Target, an SCP-2 sterol transfer family protein from a Gammaproteobacteria bacterium: MLNLFGNDWMSKYKDEWNKDPYLAKKLNEIKFTSTIGYGFPDEPRPRACIVIKNGYVVEAGNYTGQPLNWDLRAKQTHWEEWINREVSSTGLGLAWSTGKLKFIKGDYKEMIKSPAMSSPFIKSFSAMSRIS

Starting design, a 93-residue minibinder: DDWWWDDDDEDDLEVIEDMVDDLLRKSKNIEDLEEEFEDDDDEDVKEFVRIAKEPRRRFRGLNKREFREELVREMFQFIRQQRRQERREEQAS

Folding the sequences together gives this model.
């Protein structure tokens, strides 16, 4: 079993992201280029990040100081719950509004107002669920 | 008597209203609501759906606008309770 946000886990996440036409290809249509950090609350930095160029992940692994556009934090138990089941749009909204999923960087409200971003964002959790 | 609608909650309220509006658009009755969410195992989503079912019995006689406002109020209270619980658990760890 791979450690959440470890290098091997992140490498598989990159593969699942890039092969999913409802994630990478959709984000390619809008030339989405960004760096997303993942981690836990009460830590000064995320554990890992992905670097996305034109919708596709080109780098994934330990956080080593890359500039971040998004920085997502939740307790490990919450990540595990979302990874073991697909996150619905309603579930994501509840996760944000209850404080279970924290956006240290990145604007949740701006993301949900754009279907071109919100649909792939939800699919990014589906990609996590396929990592075993 | 809108003490739970202060300015600090304005951004949260918009998101909650959007979730309620989406739920009401997708499910016009209890049967539709049950079908829409029957495969969602998320405990918070289950409670969200349960809260949406109860006002249909408790608030008979309300028009659609009044029913929506009561549902938003119930959902806001639920979310505030969950946020307090999450904060409490963070402090205990």
């Amino acid at each position: 079993m791979l450690n959440l946000f470890g290098n091997d886990w992140m490498s598989k996440y990159k593969d699942e992201w890039n092969k999913d036409p409802y994630l990478a290809k959709k984000l390619n249509e809008i030339k989405f280029t960004s760096t997303i950090g993942y981690g836990f609350p009460d830590e000064p930095r995320p554990r890992a990040c992905i670097v996305i160029k034109n919708g596709y992940v080109v780098e994934a692994g330990n956080y080593t100081g890359q500039p971040l556009n998004w920085d997502l934090r939740a307790k490990q138990t919450h990540w595990e719950e979302w990874i073991n089941r697909e996150v619905s749009s309603t579930g994501l909204g509840l996760a944000w509004s209850t404080g279970k999923l924290k956006f240290i960087k990145g604007d949740y409200k701006e993301m949900i107002k754009s279907p071109a971003m919100s649909s792939p964002f939800i699919k990014s959790f589906s990609a996590m669920s396929r990592i075993s | 008597d809108d003490w739970w609608w202060d300015d600090d909650d304005e951004d949260d309220l918009e998101v909650i209203e959007d979730m309620v509006d989406d739920l009401l658009r997708k499910s016009k009755n209890i049967e539709d609501l049950e079908e829409e969410f029957e495969d969602d195992d998320d405990e918070d989503v289950k409670e969200f759906v349960r809260i949406a079912k109860e006002p249909r019995r408790r608030f008979r006689g309300l028009n659609k606008r009044e029913f929506r406002e009561e549902l938003v109020r119930e959902m806001f209270q639920f979310i505030r309770q969950q946020r307090r619980q999450e904060r409490r658990e963070e402090q205990a760890s």

All structures and outcomes here are computer predictions, and none comes from an experiment.

## Step 1: positions 67 and 82

What follows from changing the binder's phenylalanine 67 to leucine and glutamine 82 to glutamate? Both sit in helix 4, where Phe67 has no stable target contact and Gln82 rests against the target's Thr98.

Result: The modelled interface improves, and both substitutions are kept. Leu67 makes no stable contact either, and Glu82 still meets Thr98. A negative charge may suit the nearby target Lys100, though no salt bridge appears and neither substitution is tested alone.

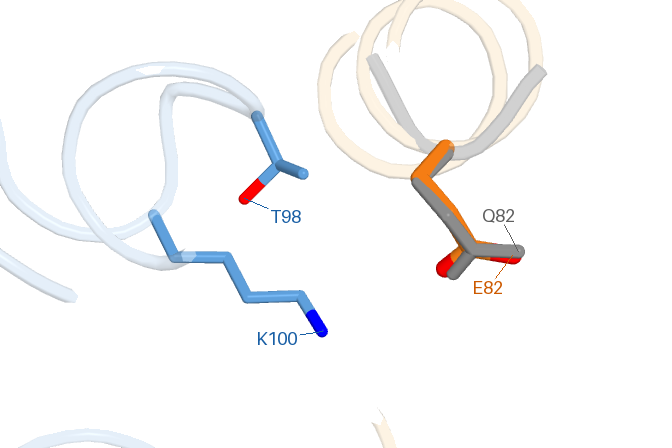
Glutamine 82 to glutamate near Thr98 and Lys100, with the old side chain gray, the new one orange and target residues blue. Only one of the repeated predictions is pictured each time, with dashes for its possible hydrogen bonds; the text counts only contacts that most of the models share.

## Step 2: positions 12 and 90

What about the binder's aspartate 12 to valine and glutamate 90 to aspartate? Asp12, in helix 1, grazes the target's Trp96. Glu90, in helix 4, forms a salt bridge with target Lys102 but lies near the like-charged target Asp42.

Result: The modelled interface holds steady, and neither substitution is kept. Val12 packs against Trp96, and Asp90 pairs with target Lys75 and Lys102. Helix 1 gains a salt bridge to target Lys113 but loses those to Lys109, so gains and losses may cancel.

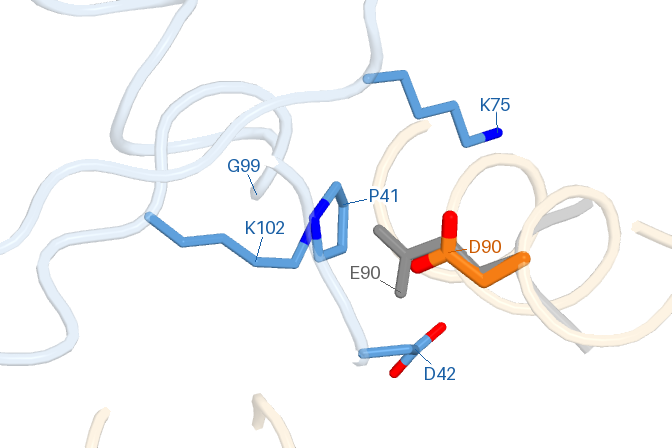
Glutamate 90 to aspartate, with target Asp42, Lys75 and Lys102.

## Step 3: positions 79 and 86

How does the binder fare with isoleucine 79 to threonine and glutamate 86 to aspartate, both in helix 4? Ile79 lies against the target's Leu94, Ser97 and Thr98. Glu86 pairs with target Lys75, hydrogen-bonds to His78 and packs against His78 and Lys100.

Result: The modelled interface deteriorates, so the pair is dropped. Thr79 loses Leu94. Asp86 bridges to target Lys75 and Lys102 but gives up His78 and Lys100, suggesting that reach matters here as well as charge.

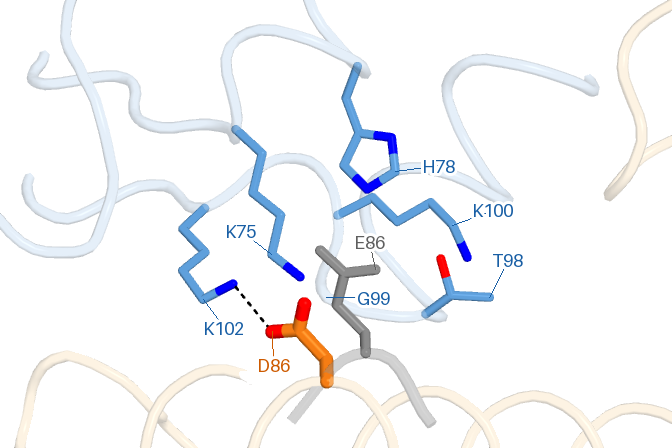
Glutamate 86 to aspartate, with target Lys75, His78, Lys100 and Lys102.

## Step 4: positions 41 and 86

What if the binder takes aspartate 41 to glutamine and glutamate 86 to serine? Asp41, in a loop, only brushes the target's Arg85, while Glu86 engages target Lys75, His78 and Lys100.

Result: The modelled interface deteriorates sharply, and both are discarded. Gln41 still brushes Arg85, but short, uncharged Ser86 merely skims target Thr98. Losing the glutamate's salt bridge and hydrogen bond is the likelier cause.

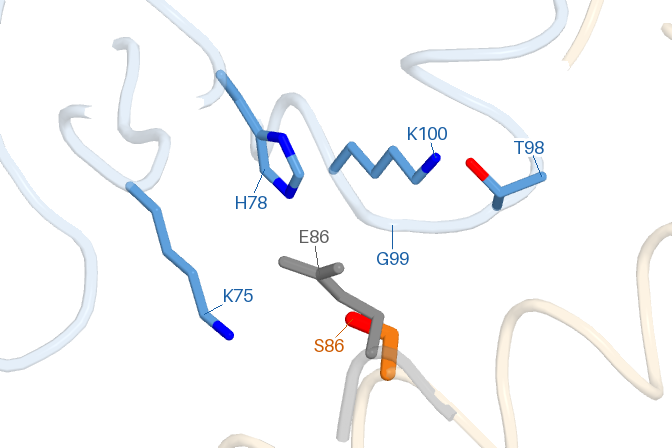
Glutamate 86 to serine, with target Lys75, His78, Thr98 and Lys100.

## Step 5: positions 19 and 44

What comes of the binder's methionine 19 to leucine and aspartate 44 to glutamate? Met19, in helix 1, covers the target's Gly93 and Leu94. Asp44, in helix 3, touches Leu94 and pairs with target Lys100.

Result: This pair makes the modelled interface deteriorate and is set aside. Leu19 keeps methionine's contacts and adds target Thr90. The longer Glu44 retains the salt bridge but leaves Leu94, which may explain the decline.

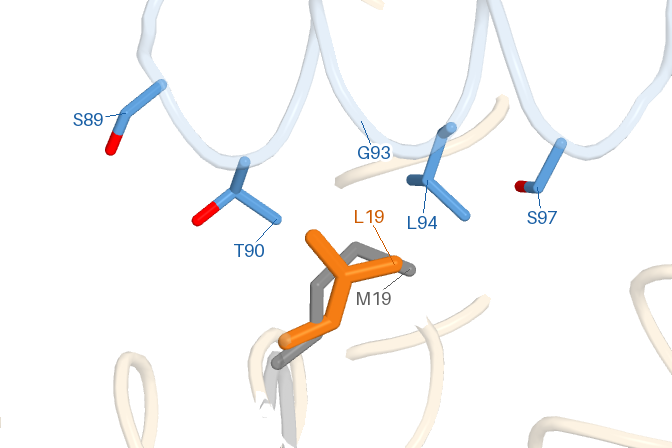
Methionine 19 to leucine, with target Thr90, Gly93 and Leu94.

## Step 6: positions 15 and 79

How do valine 15 to lysine and isoleucine 79 to glutamine affect the binder? Val15, in helix 1, nestles against the target's Trp96, Tyr108 and Lys109, and Ile79 against target Leu94, Ser97 and Thr98.

Result: The modelled interface deteriorates severely, and neither is kept. The binder cannot be placed reliably, so its new contacts are unknown. Plausibly, polar groups suit these packing sites poorly, especially a positive charge beside Lys109.

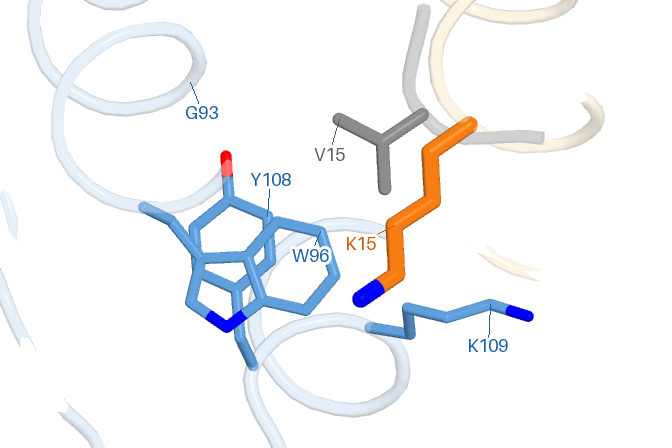
Valine 15 to lysine, laid onto the earlier design's pose, with target Trp96, Tyr108 and Lys109.

## Step 7: positions 12 and 37

What happens with the binder's aspartate 12 to valine and phenylalanine 37 to tyrosine? Asp12 grazes the target's Trp96, and Phe37, in helix 2, leans on target Thr90.

Result: The modelled interface improves, making this the best design so far. Val12 packs against Trp96, Tyr37 stays on Thr90, and binder Arg83 adds packing against target Ser97. Nonpolar valine probably suits the tryptophan ring, but it brought no net gain in step 2, so the credit stays with the pair.

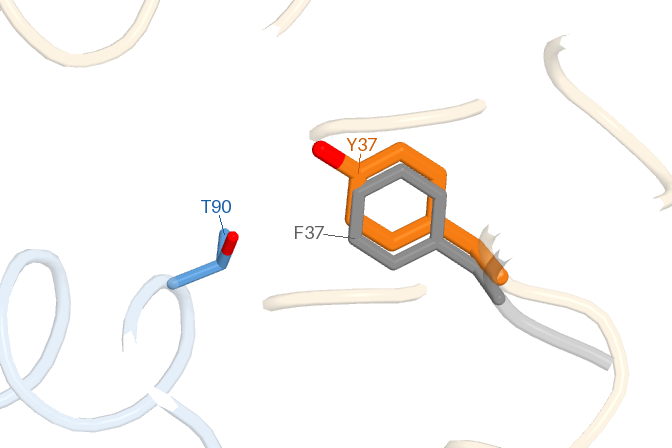
Phenylalanine 37 to tyrosine, with target Thr90.

## Step 8: positions 15 and 83

What do valine 15 to leucine and arginine 83 to histidine do for the binder? Val15 touches the target's Trp96, Tyr108 and Lys109. Arg83, in helix 4, hydrogen-bonds to the backbone of target Ser97 and lies along Ser97 and Thr98.

Result: The modelled interface is essentially unchanged, and the best design so far stands. Leu15 shifts to target Gly93 and Trp96, His83 keeps only Thr98, and binder Tyr37 leaves target Thr90. Either leucine's packing compensates or the lost contacts are dispensable.

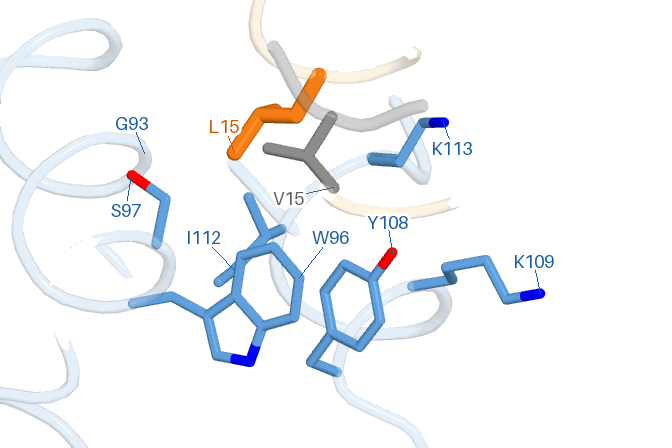
Valine 15 to leucine, with target Gly93, Trp96, Tyr108 and Lys109.

## Step 9: positions 19 and 79

What if the binder combines methionine 19 to leucine with isoleucine 79 to alanine? Both original residues touch the target's Leu94, with Met19 also on Gly93 and Ile79 on Ser97 and Thr98.

Result: The modelled interface stays level, and the pair is not adopted. Leu19 adds target Thr90, while little Ala79 reaches only Ser97. Extra packing from helix 1 may offset the lost bulk. This tolerance also points toward Asp86 in step 3 and Glu44 in step 5 as the costlier substitutions.

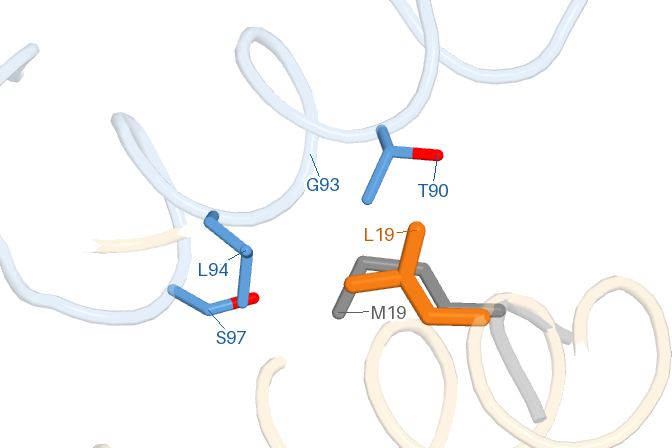
Methionine 19 to leucine, with target Thr90, Gly93, Leu94 and Ser97.

## Step 10: positions 19 and 82

How does the binder respond to methionine 19 to glutamine and glutamate 82 to arginine? Met19 covers the target's Gly93 and Leu94, and Glu82 meets target Thr98.

Result: The modelled interface deteriorates, and both are rejected. Polar Gln19 only skims target Thr90, Gly93 and Leu94, and binder Ile79 loses Leu94. Arg82 keeps Thr98 but brings positive charge near target Lys100. Looser packing and repulsion could both contribute.

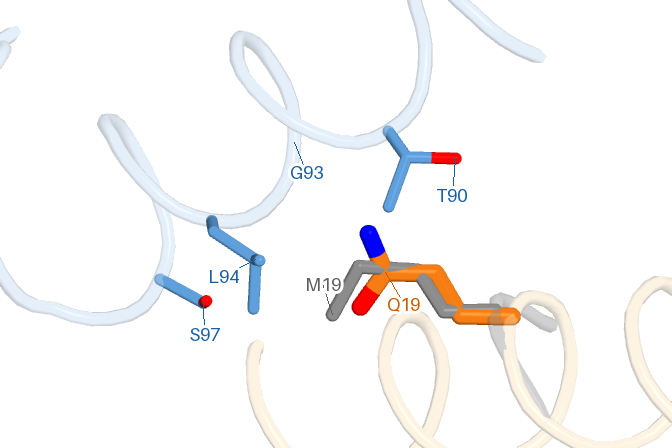
Methionine 19 to glutamine, with target Thr90, Gly93 and Leu94.

## Step 11: positions 19 and 43

What about the binder's methionine 19 to phenylalanine and glutamate 43 to aspartate? Met19 sits on the target's Gly93 and Leu94, while Glu43, in helix 3, brushes target Arg85.

Result: A steep deterioration of the modelled interface rules out the pair. Asp43 has no stable contact, Phe19 touches only target Thr90, and helix 1 loses much of its hold on target Lys109. The rigid ring probably fits poorly where flexible methionine lay.

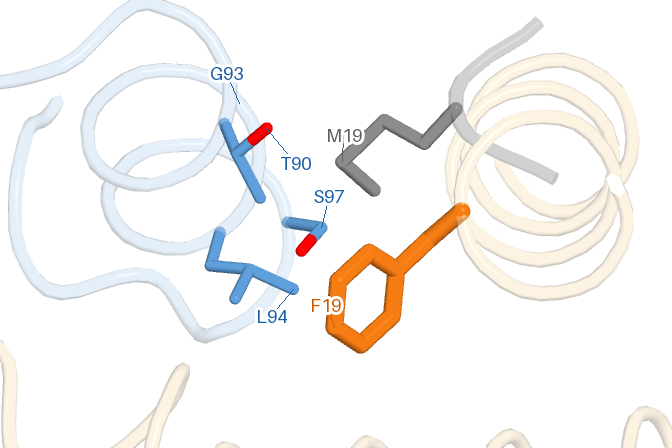
Methionine 19 to phenylalanine, with target Thr90, Gly93 and Leu94.

## Step 12: positions 78 and 89

What follows from phenylalanine 78 to leucine and glutamate 89 to tyrosine in the binder's helix 4? Phe78 just reaches the target's Leu94, and Glu89 forms a salt bridge with target Lys75.

Result: The modelled interface deteriorates greatly, so neither is retained. Leu78 has no stable contact, Tyr89 meets Lys75 without a complementary charge, and helix 1 loses its salt bridges to target Lys109. The missing charge may be responsible, or Phe78 may support the binder's own fold.

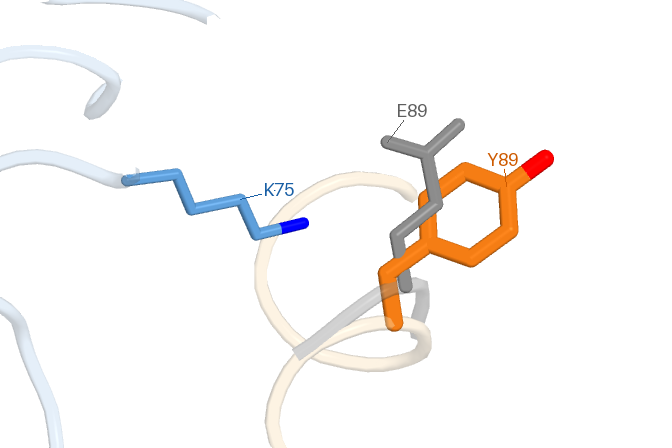
Glutamate 89 to tyrosine, with target Lys75.

## Step 13: positions 11 and 37

How does the binder fare with aspartate 11 to asparagine and tyrosine 37 to tryptophan? Asp11, in helix 1, packs and forms a salt bridge with the target's Lys109, and Tyr37 leans on target Thr90.

Result: The modelled interface deteriorates sharply, and both are dropped. Neutral Asn11 moves to target Trp96 and Tyr108, binder Glu14 and Val15 also leave Lys109, and Trp37 stays on Thr90. Lost charge pairing may matter, but step 2 tolerated losing those bridges, so tryptophan's bulk is also suspect.

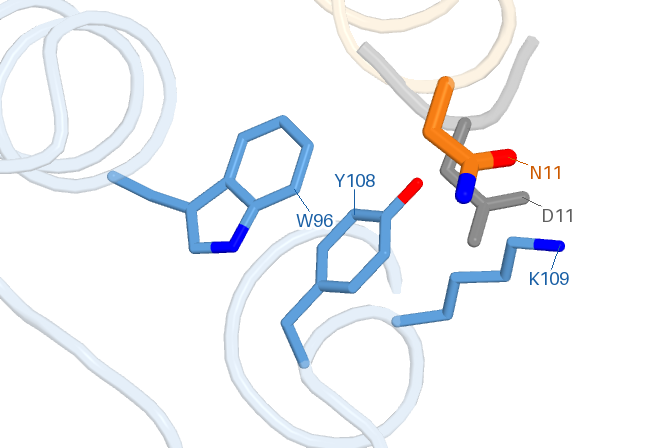
Aspartate 11 to asparagine, with target Trp96, Tyr108 and Lys109.

## Step 14: positions 37 and 83

What comes of the binder's tyrosine 37 to glutamate and arginine 83 to lysine? Tyr37 touches the target's Thr90, while Arg83 lies along target Ser97 and Thr98, hydrogen-bonding to the Ser97 backbone.

Result: Here the modelled interface deteriorates heavily, and the pair is discarded. Glu37 has no stable contact, binder Asp40 loses its hydrogen bond to target Ser88, and Lys83 keeps only Thr98. Since His83 gave up the same contacts in step 8 without a decline, replacing the aromatic ring with a charge seems the larger problem.

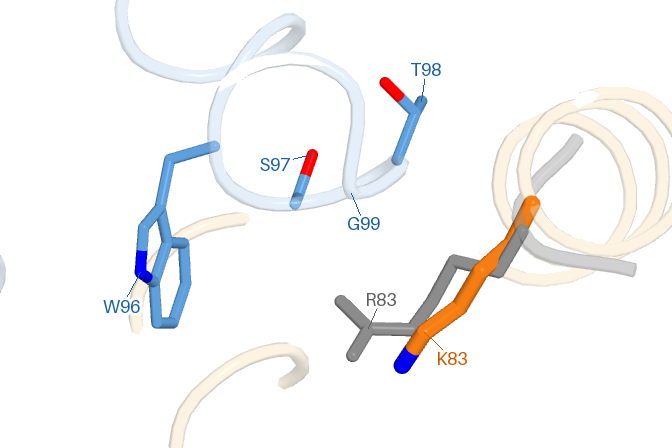
Arginine 83 to lysine, with target Ser97 and Thr98.

## Step 15: positions 83 and 86

What if the binder takes arginine 83 to lysine and glutamate 86 to aspartate, preserving both charges? Arg83 engages the target's Ser97 and Thr98, and Glu86 its Lys75, His78 and Lys100.

Result: The modelled interface deteriorates, and neither is kept. Lys83 loses Ser97, while Asp86 pairs with target Lys75 and Lys102 but misses His78 and Lys100. As in step 3, aspartate appears too short.

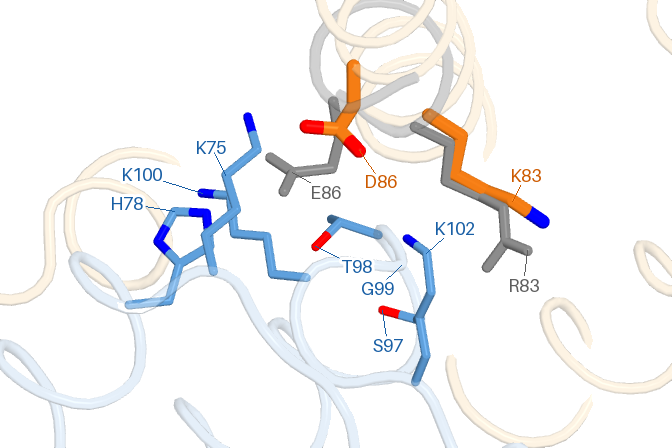
Arginine 83 to lysine and glutamate 86 to aspartate, with target Lys75, His78, Ser97, Thr98 and Lys102.

## Step 16: positions 19 and 83

How do methionine 19 to glutamine and arginine 83 to leucine affect the binder? Met19 covers the target's Gly93 and Leu94, and Arg83 contacts target Ser97 and Thr98.

Result: With this pair the modelled interface deteriorates, leaving the best design so far in place. Gln19 hydrogen-bonds to the backbone of target Thr90, and Leu83 keeps only Thr98. The new bond probably does not repay the lost nonpolar packing.

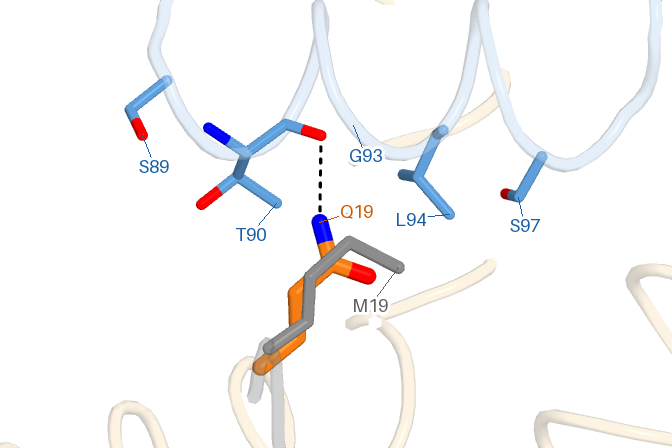
Methionine 19 to glutamine, with target Thr90, Gly93 and Leu94.

## What the predictions favor

The best design overall comes from step 7, and its modelled interface is confident and improves on the start. It carries aspartate 12 to valine, phenylalanine 37 to tyrosine, phenylalanine 67 to leucine and glutamine 82 to glutamate.

Final design: DDWWWDDDDEDVLEVIEDMVDDLLRKSKNIEDLEEEYEDDDDEDVKEFVRIAKEPRRRFRGLNKRELREELVREMFQFIRQERRQERREEQAS

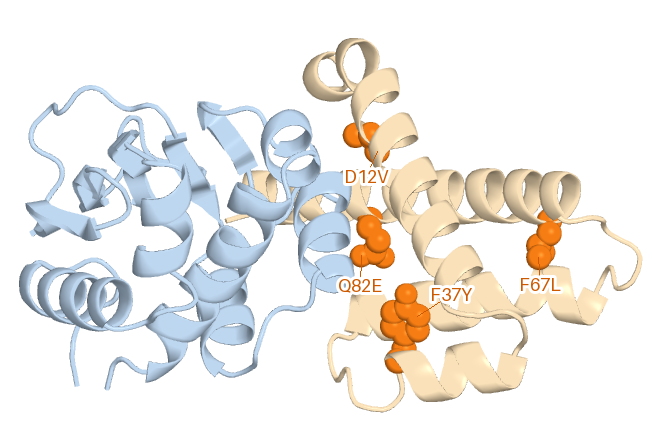
The final complex, with the target pale blue, the binder pale orange and the side chains that differ from the start as orange spheres.

Although every substitution comes paired with another, the predictions favor nonpolar packing along the target's helix from Thr90 to Thr98. The binder supplies valine at 12, valine or leucine at 15, methionine or perhaps leucine at 19, and tyrosine or phenylalanine at 37, supported by Val45, Phe48 and Ile79. Arg83 reaches target Ser97, though histidine is tolerated in one pairing.

Around that patch, the predictions favor acidic side chains facing the target's lysines: binder Asp11 and Glu14 at Lys109, Asp44 at Lys100, Glu86 and Glu89 at Lys75, and Glu90 at Lys102. Position 86 appears to need glutamate's full length to reach target His78.

The predictions argue against shortening binder Glu86, lengthening Asp44, neutralizing Asp11 or Glu89, placing positive charge at 15 or 82, and putting glutamine or phenylalanine at 19 or glutamate or tryptophan at 37.